The starting design is a 91-residue minibinder that lays a small sheet against a helix of its target, 2-C-methyl-D-erythritol 2,4-cyclodiphosphate synthase from Malacoplasma iowae. All structures and outcomes here are computed predictions, not measurements.

Target: MILIGNSTDIHKIIEEKNSWQKLSGMIIKSDYKIVAHSDGDIILHSIIDAILGALGVGDIGEYFSDSDPKNKNINSLTMLQKVISIMHRCGFKINNVDITFISEHIMLANYKFEMRMLLRKILNCNNVSLKATRWEENKLLVQSNCSLILKSI

Starting design: DEDEDGDLLFEKELKNGSTVYAFEEDGRIAVVVVDDYDEFQRFVDEDDDEEFAEFLEEVASGLREAGVSEEEIRKVIERLKEAYESMKRNR

Predicted starting complex, target first:
């Protein structure tokens, strides 16, 4: 059995020179910060949401509500590990993952190799694509699109 | 069977719960410290430079034990220091 998941996560960014941002589980140097209630790791969030969508069991907000004190300070890697556990209990594994990150101001080029290697380990899947492109306009937005296939174990 | 992650050179959990991964693909080495976000934030919030220095030494020791070159170790340590200082600057 094959399941298809898809997600989009869009957030505003603000300029914060000589700062940092967490993306794909890594802390990177950045002159911009993603505006979020969490660690702002929209790459991991899009993967989480796509897995839940493929399983047909809801979305990230239903599982990790900001209003639940048990989710306070939970990081995005912990959230992903919990969702992977749900996926395995449903009898599925990740077949392949295709991610597009869209940003005019946060550049992944120097980190993509490390990010891809880490995602392969975390997802237990070699077929991981992490692509980066620009808006081609001076937008203060970032977007992560994730498409994935789950396969029966 | 033992190495479904054929690119993984080593994985080590540090005393503070962070994990260091080293990967190799086509002659390229990637070293990633997967850090509990709360732990980095704790170092920053407590202004605990000494404990952070011990963390860095533990990372360096683990990478050295895995056979990572001193040049690559220095690059990783510098990235961690920059992240720490950036978080302190922006709190």

Binder Tyr21, Phe23, Ala30, Val32 and Val34 cover a largely nonpolar patch around target Phe113, Met117 and Leu118. Binder Asp5, Asp7, Glu11 and Glu25 form salt bridges along target Arg116, Arg120 and Lys121, while the binder's last helix reaches target Ser19 and Trp20. Each step makes swaps in the working design, the best binder so far.

## Step 1

Problem: What impact do Y21W, D38E and S86E have on binding strength?

Solution: Predicted strength decreases. Binder Tyr21 rests against target Leu118 and Lys121, and binder Ser86 against target Ser19 and Trp20; binder Asp38 has no steady partner. The variant cannot be placed reliably, so added bulk or charge is only a possible cause.

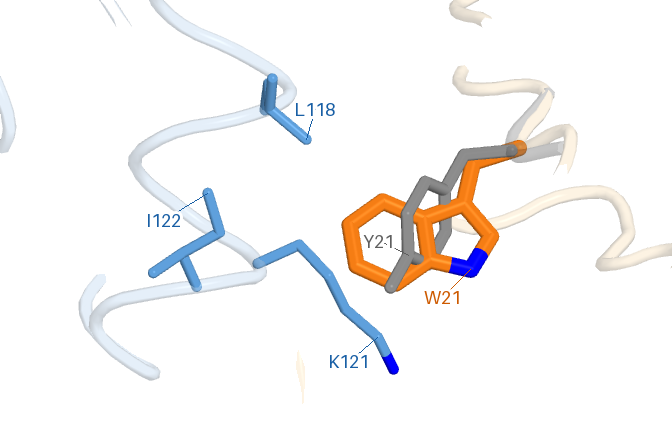
Y21W near target Leu118, Lys121 and Ile122, with the old side chain gray, the new one orange and target residues blue. Here and below, any dashes link polar atoms that lie close in one sampled model; a bond that most other predictions lack is treated as absent in the text.

## Step 2

Problem: With D3Y and E4D, in which direction does binding move?

Solution: Upward: predicted binding improves, and both swaps carry forward. Binder Asp3 has no lasting contact, whereas Tyr3 lies against target Arg120, Lys121, Asn124 and Cys125. Binder position 4 still grazes target Asn126, with which positions 1 and 2 gain backbone hydrogen bonds. The broad ring may anchor this tail, though neither swap is tested alone.

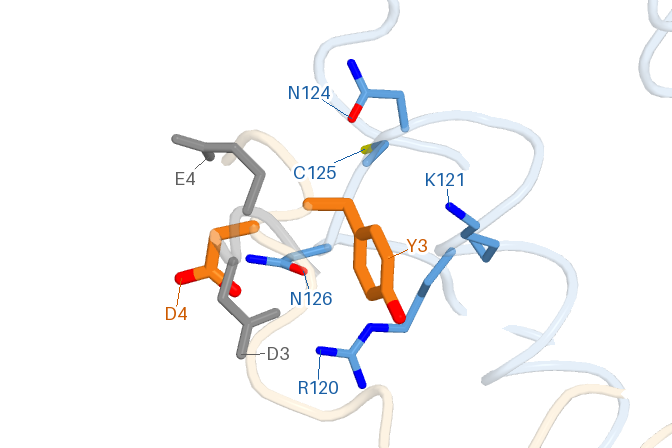
An overlay of D3Y and E4D near target Arg120, Lys121 and Asn126.

## Step 3

Problem: Is the E25W, A30V and D36H variant better, worse or the same?

Solution: Far worse in predicted binding, with no dependable placement. Tryptophan cannot replace binder Glu25's salt bridges to target Arg116 and Arg120, and valine may crowd binder Ala30's spot against target Phe113, Glu114 and Met117. Binder Asp36 only brushes target Asn75.

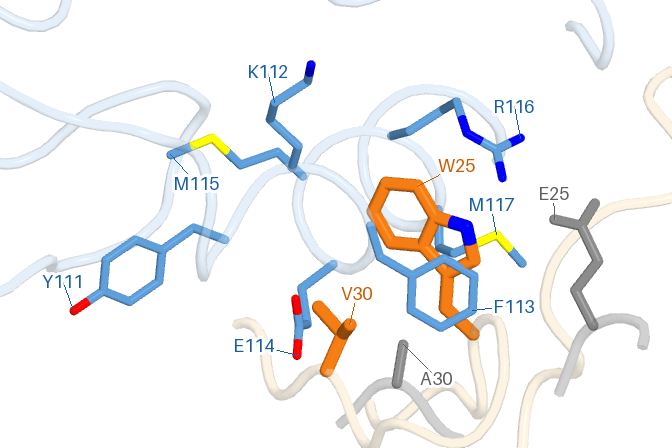
An overlay of E25W and A30V near target Phe113, Arg116 and Met117.

## Step 4

Problem: Would D7G and R79D compromise the binder's hold?

Solution: Yes, the predicted hold weakens. Glycine gives up binder Asp7's contact with target Met117 and salt bridge to Arg120, and may loosen the loop. Reversing the charge at binder position 79 moves its salt bridge from target Glu114 to Lys29. Either swap could be responsible.

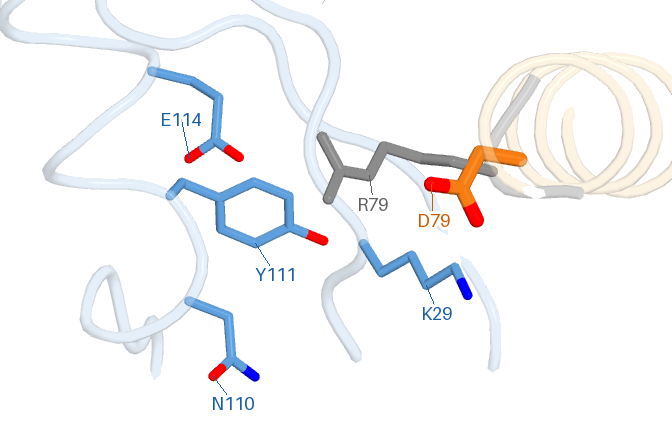
R79D near target Lys29 and Glu114.

## Step 5

Problem: Do F23Y, D35F and A83L leave the target bound more firmly?

Solution: No, far less firmly in the prediction, and the variant's position is uncertain. Binder Phe23 sits against target Met117, Leu118 and Lys121, where a hydroxyl might be costly to bury. Binder Asp35 and Ala83 only skim the target around Ile27, and their share is unknown.

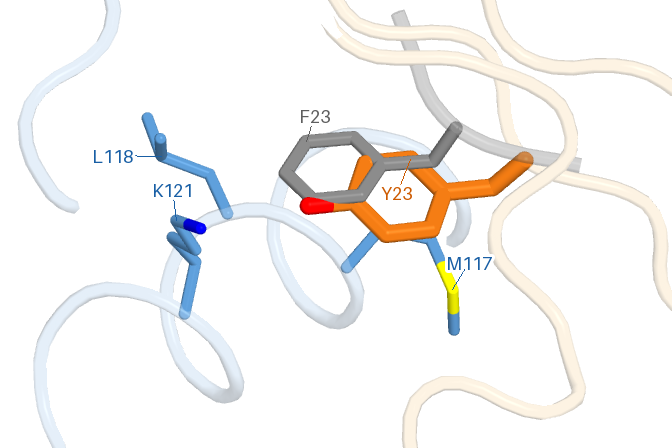
F23Y near target Met117, Leu118 and Lys121.

## Step 6

Problem: What is the call on D1N, R79Q and N90H: keep, cut or indifferent?

Solution: Keep; predicted binding improves. Binder Asn1 retains a backbone hydrogen bond with target Asn126 and adds a hydrogen bond to Asn95. Binder His90 turns glancing contacts into packing against target Glu16 and Ser19, plus a hydrogen bond to Lys17's backbone. These gains seem to outweigh binder position 79 losing its salt bridge to target Glu114.

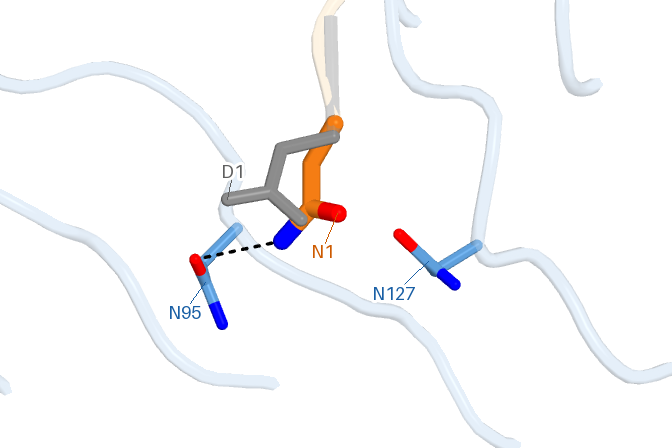
D1N near target Asn95 and Asn127.

## Step 7

Problem: How do E11W and A83L affect binding strength?

Solution: Computed strength decreases. Binder Trp11 finds no steady contact to replace Glu11's salt bridge with target Lys121, and binder Arg89 loses its hydrogen bond to target Asn18. Binder Leu83 meets target Ile27 more fully than alanine does, apparently without compensating.

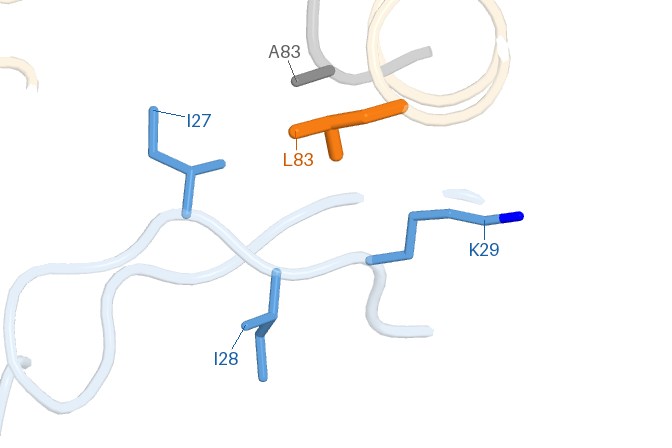
A83L near target Ile27, Ile28 and Lys29.

## Step 8

Problem: Which way does binding go with Y21K and V31T?

Solution: Downward: predicted binding deteriorates sharply, and no trustworthy complex emerges. Lysine removes the binder's ring from target Leu118 and Lys121 and may repel the latter. Binder Val31 has only marginal contact with target Glu114, but its swap could also contribute.

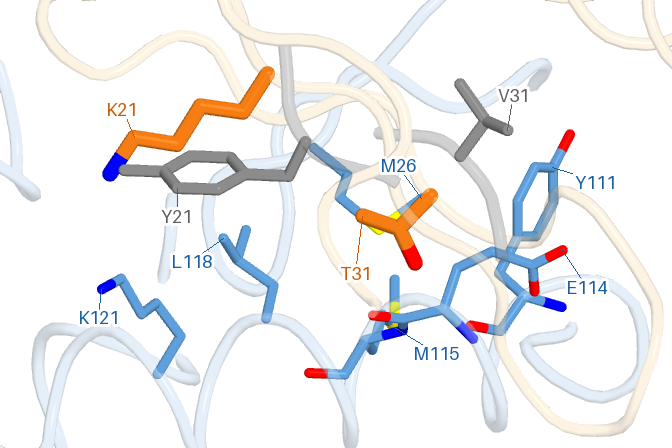
An overlay of Y21K and V31T near target Glu114, Leu118 and Lys121.

## Step 9

Problem: Is N16D better than the working design, worse or the same?

Solution: Worse, by prediction. Neither asparagine nor aspartate in this binder loop steadily touches the target, so contacts do not explain the result.

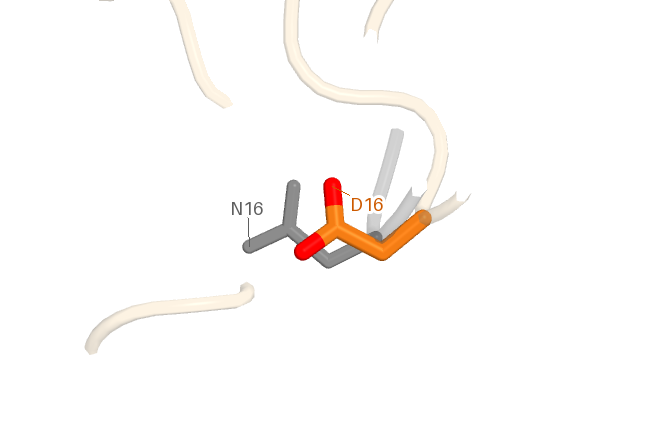
N16D, with no target residue close enough to draw.

## Step 10

Problem: Are E2S, Y37W and M87F likely to compromise the hold?

Solution: Yes, the modelled hold loosens. Binder Ser2 loses glutamate's salt bridge to target Lys93 and backbone hydrogen bond to Asn126. Binder Phe87 has less contact with target Trp20 than methionine has, and binder Asp5 loses its bridge to target Lys121. Binder Trp37 gains target Lys22 and Ile27, seemingly too little to offset this.

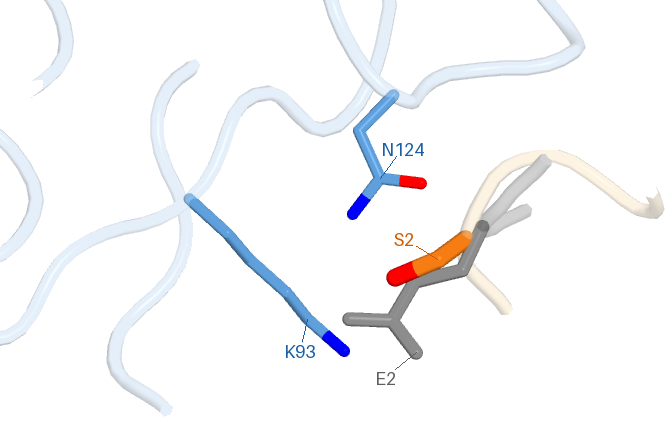
E2S near target Lys93 and Asn124.

## Step 11

Problem: Does D35L leave the target held more firmly?

Solution: Yes, more firmly as modelled, and it joins the working design. Binder position 35 trades a backbone hydrogen bond with target Lys22 for packing against Ile27. Pairing nonpolar side chains plausibly explains the gain, even though binder Glu2 and Asp5 lose salt bridges and binder Phe40 leaves target Ile27.

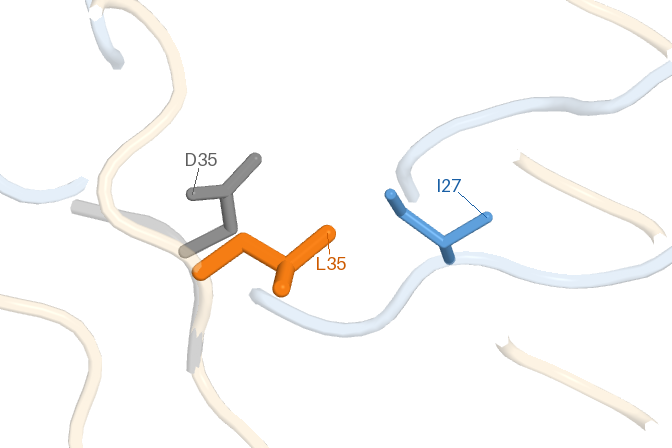
D35L near target Ile27.

## Step 12

Problem: Keep, cut or indifferent for E11D, R28S and S86T?

Solution: Cut; predicted binding worsens greatly, leaving no reliable fit. Shorter side chains may fail to reach target Lys121 from binder position 11, or target Phe113 from position 28. Threonine also adds a branch where binder Ser86 meets target Asn18 and Ser19.

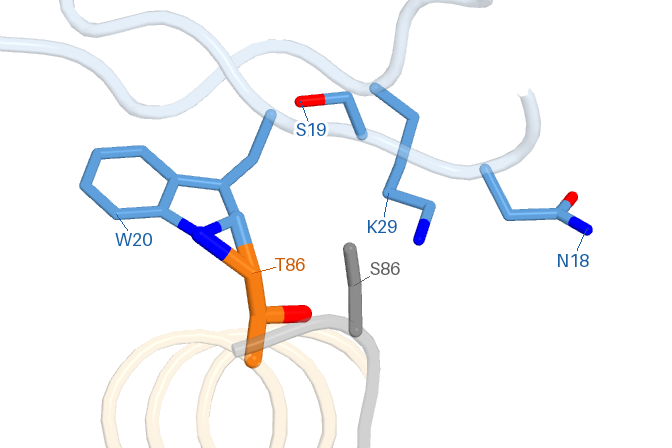
S86T near target Asn18, Ser19 and Trp20.

## Step 13

Problem: What do E2L and D7E do to binding strength?

Solution: Predicted strength decreases steeply. Binder position 2 loses its backbone hydrogen bond to target Asn126, and position 7 loses target Met117 and Arg120 despite keeping its charge. The binder shifts, and its Asn1 and Tyr3 shed contacts too, suggesting that the tail comes loose.

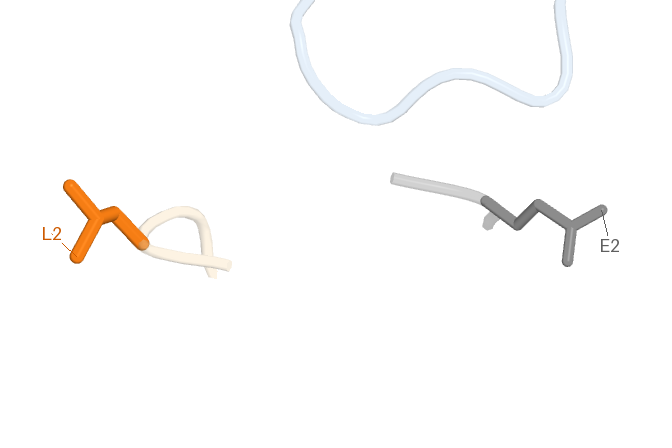
An overlay of E2L, with no target residue close enough to draw.

## Step 14

Problem: For E2S alone, what is the direction of any change?

Solution: Essentially none is predicted, and the working design retains Glu2. Serine loses the backbone hydrogen bond to target Asn126 and merely brushes Lys93, so that bond appears dispensable here.

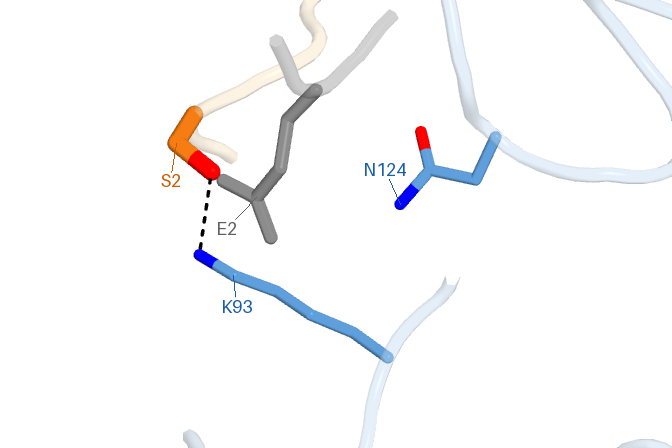
E2S near target Lys93 and Asn124.

## Step 15

Problem: Is binding better, worse or the same with I29L, Y37W and G62A?

Solution: Better, as computed, and all three carry forward. Binder Tyr37 contacts target Trp20, whereas the larger Trp37 spans target Lys22, Ile27, Asp39 and Asn75. Target Trp20 now meets binder Gln79, Glu82 and Ala83 instead of Met87, while binder Arg89 and His90 lose hydrogen bonds. Binder positions 29 and 62 still make little or no contact. This points to Y37W, but it is not isolated and also belongs to the losing combination in step 10.

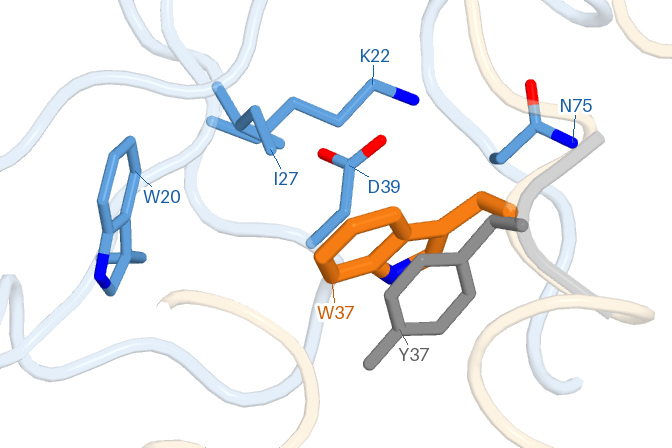
Y37W near target Trp20, Lys22, Ile27, Asp39 and Asn75.

## Step 16

Problem: Would N1Q, R28D and L80F compromise the hold?

Solution: Yes, severely, according to the prediction. Binder Gln1 loses asparagine's contacts with target Asn95, while binder Phe80 moves into fuller contact with target Ile27. Binder position 28 still touches target Phe113, but its new negative charge may sit poorly near binder Glu25. Binder Tyr3 also loses a backbone hydrogen bond with target Asn124.

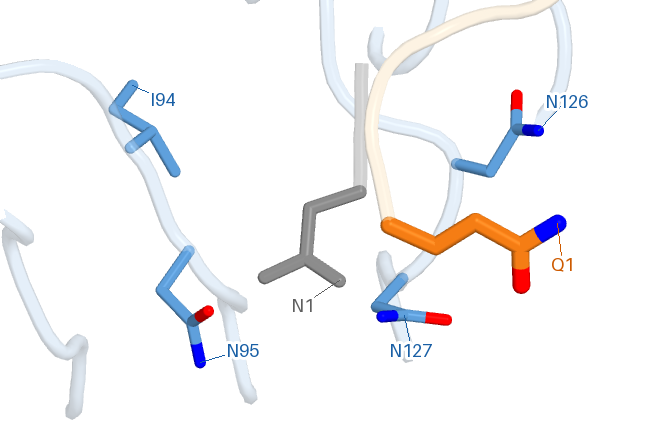
N1Q near target Asn95 and Asn126.

## Step 17

Problem: Does V32I hold the target more firmly than the working design does?

Solution: No, about as firmly in the prediction, so valine stays. Both side chains contact target Met26, Glu114 and Leu118, suggesting room for an extra carbon, although binder Asp7 loses touch with target Met117.

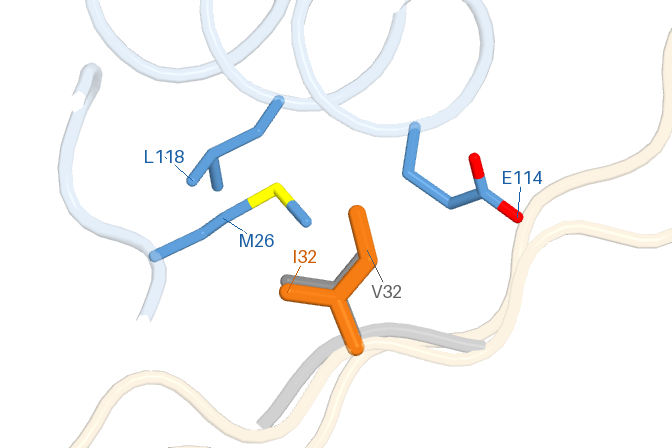
V32I near target Met26, Glu114 and Leu118.

## What the target wants

The best design comes from step 15 and carries D1N, D3Y, E4D, I29L, D35L, Y37W, G62A, R79Q and N90H. It is predicted to bind far better than the start, with a confidently modelled interface.

Final design: NEYDDGDLLFEKELKNGSTVYAFEEDGRLAVVVVLDWDEFQRFVDEDDDEEFAEFLEEVASALREAGVSEEEIRKVIEQLKEAYESMKRHR

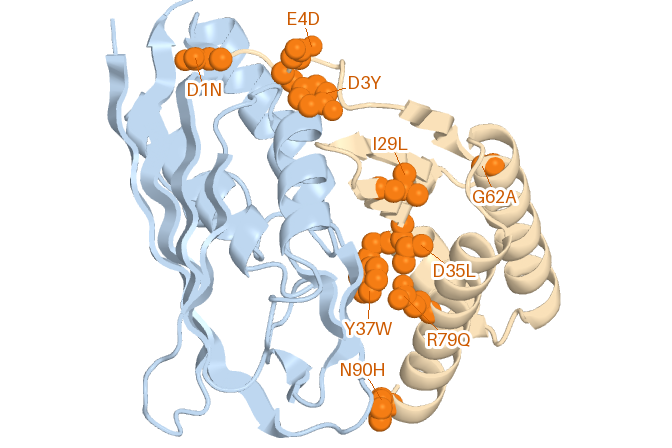
The final complex, with the target pale blue, the binder pale orange and side chains that differ from the start as orange spheres.

The predictions favor a binder with aromatic Tyr21 and Phe23, small Ala30, valine or isoleucine at 32, and Val34 over the target helix around Met117 and Leu118. Acidic binder Glu11 and Glu25 complement the target's basic rim, and binder Arg28 lies against target Phe113.

Around this core, the favored binder has leucine at 35 against target Ile27, the only gain isolated by a single swap. Favored combinations add hydrogen-bonding Asn1 and His90 and broad rings at binder positions 3 and 37.

The predictions disfavor combinations that replace binder Asp7, Glu11, Glu25 or Arg28, alter the rings at 21 and 23, or enlarge Ala30 or Ser86, though individual blame remains uncertain. They also disfavor N16D alone, so even a position without steady target contact is not automatically free to change.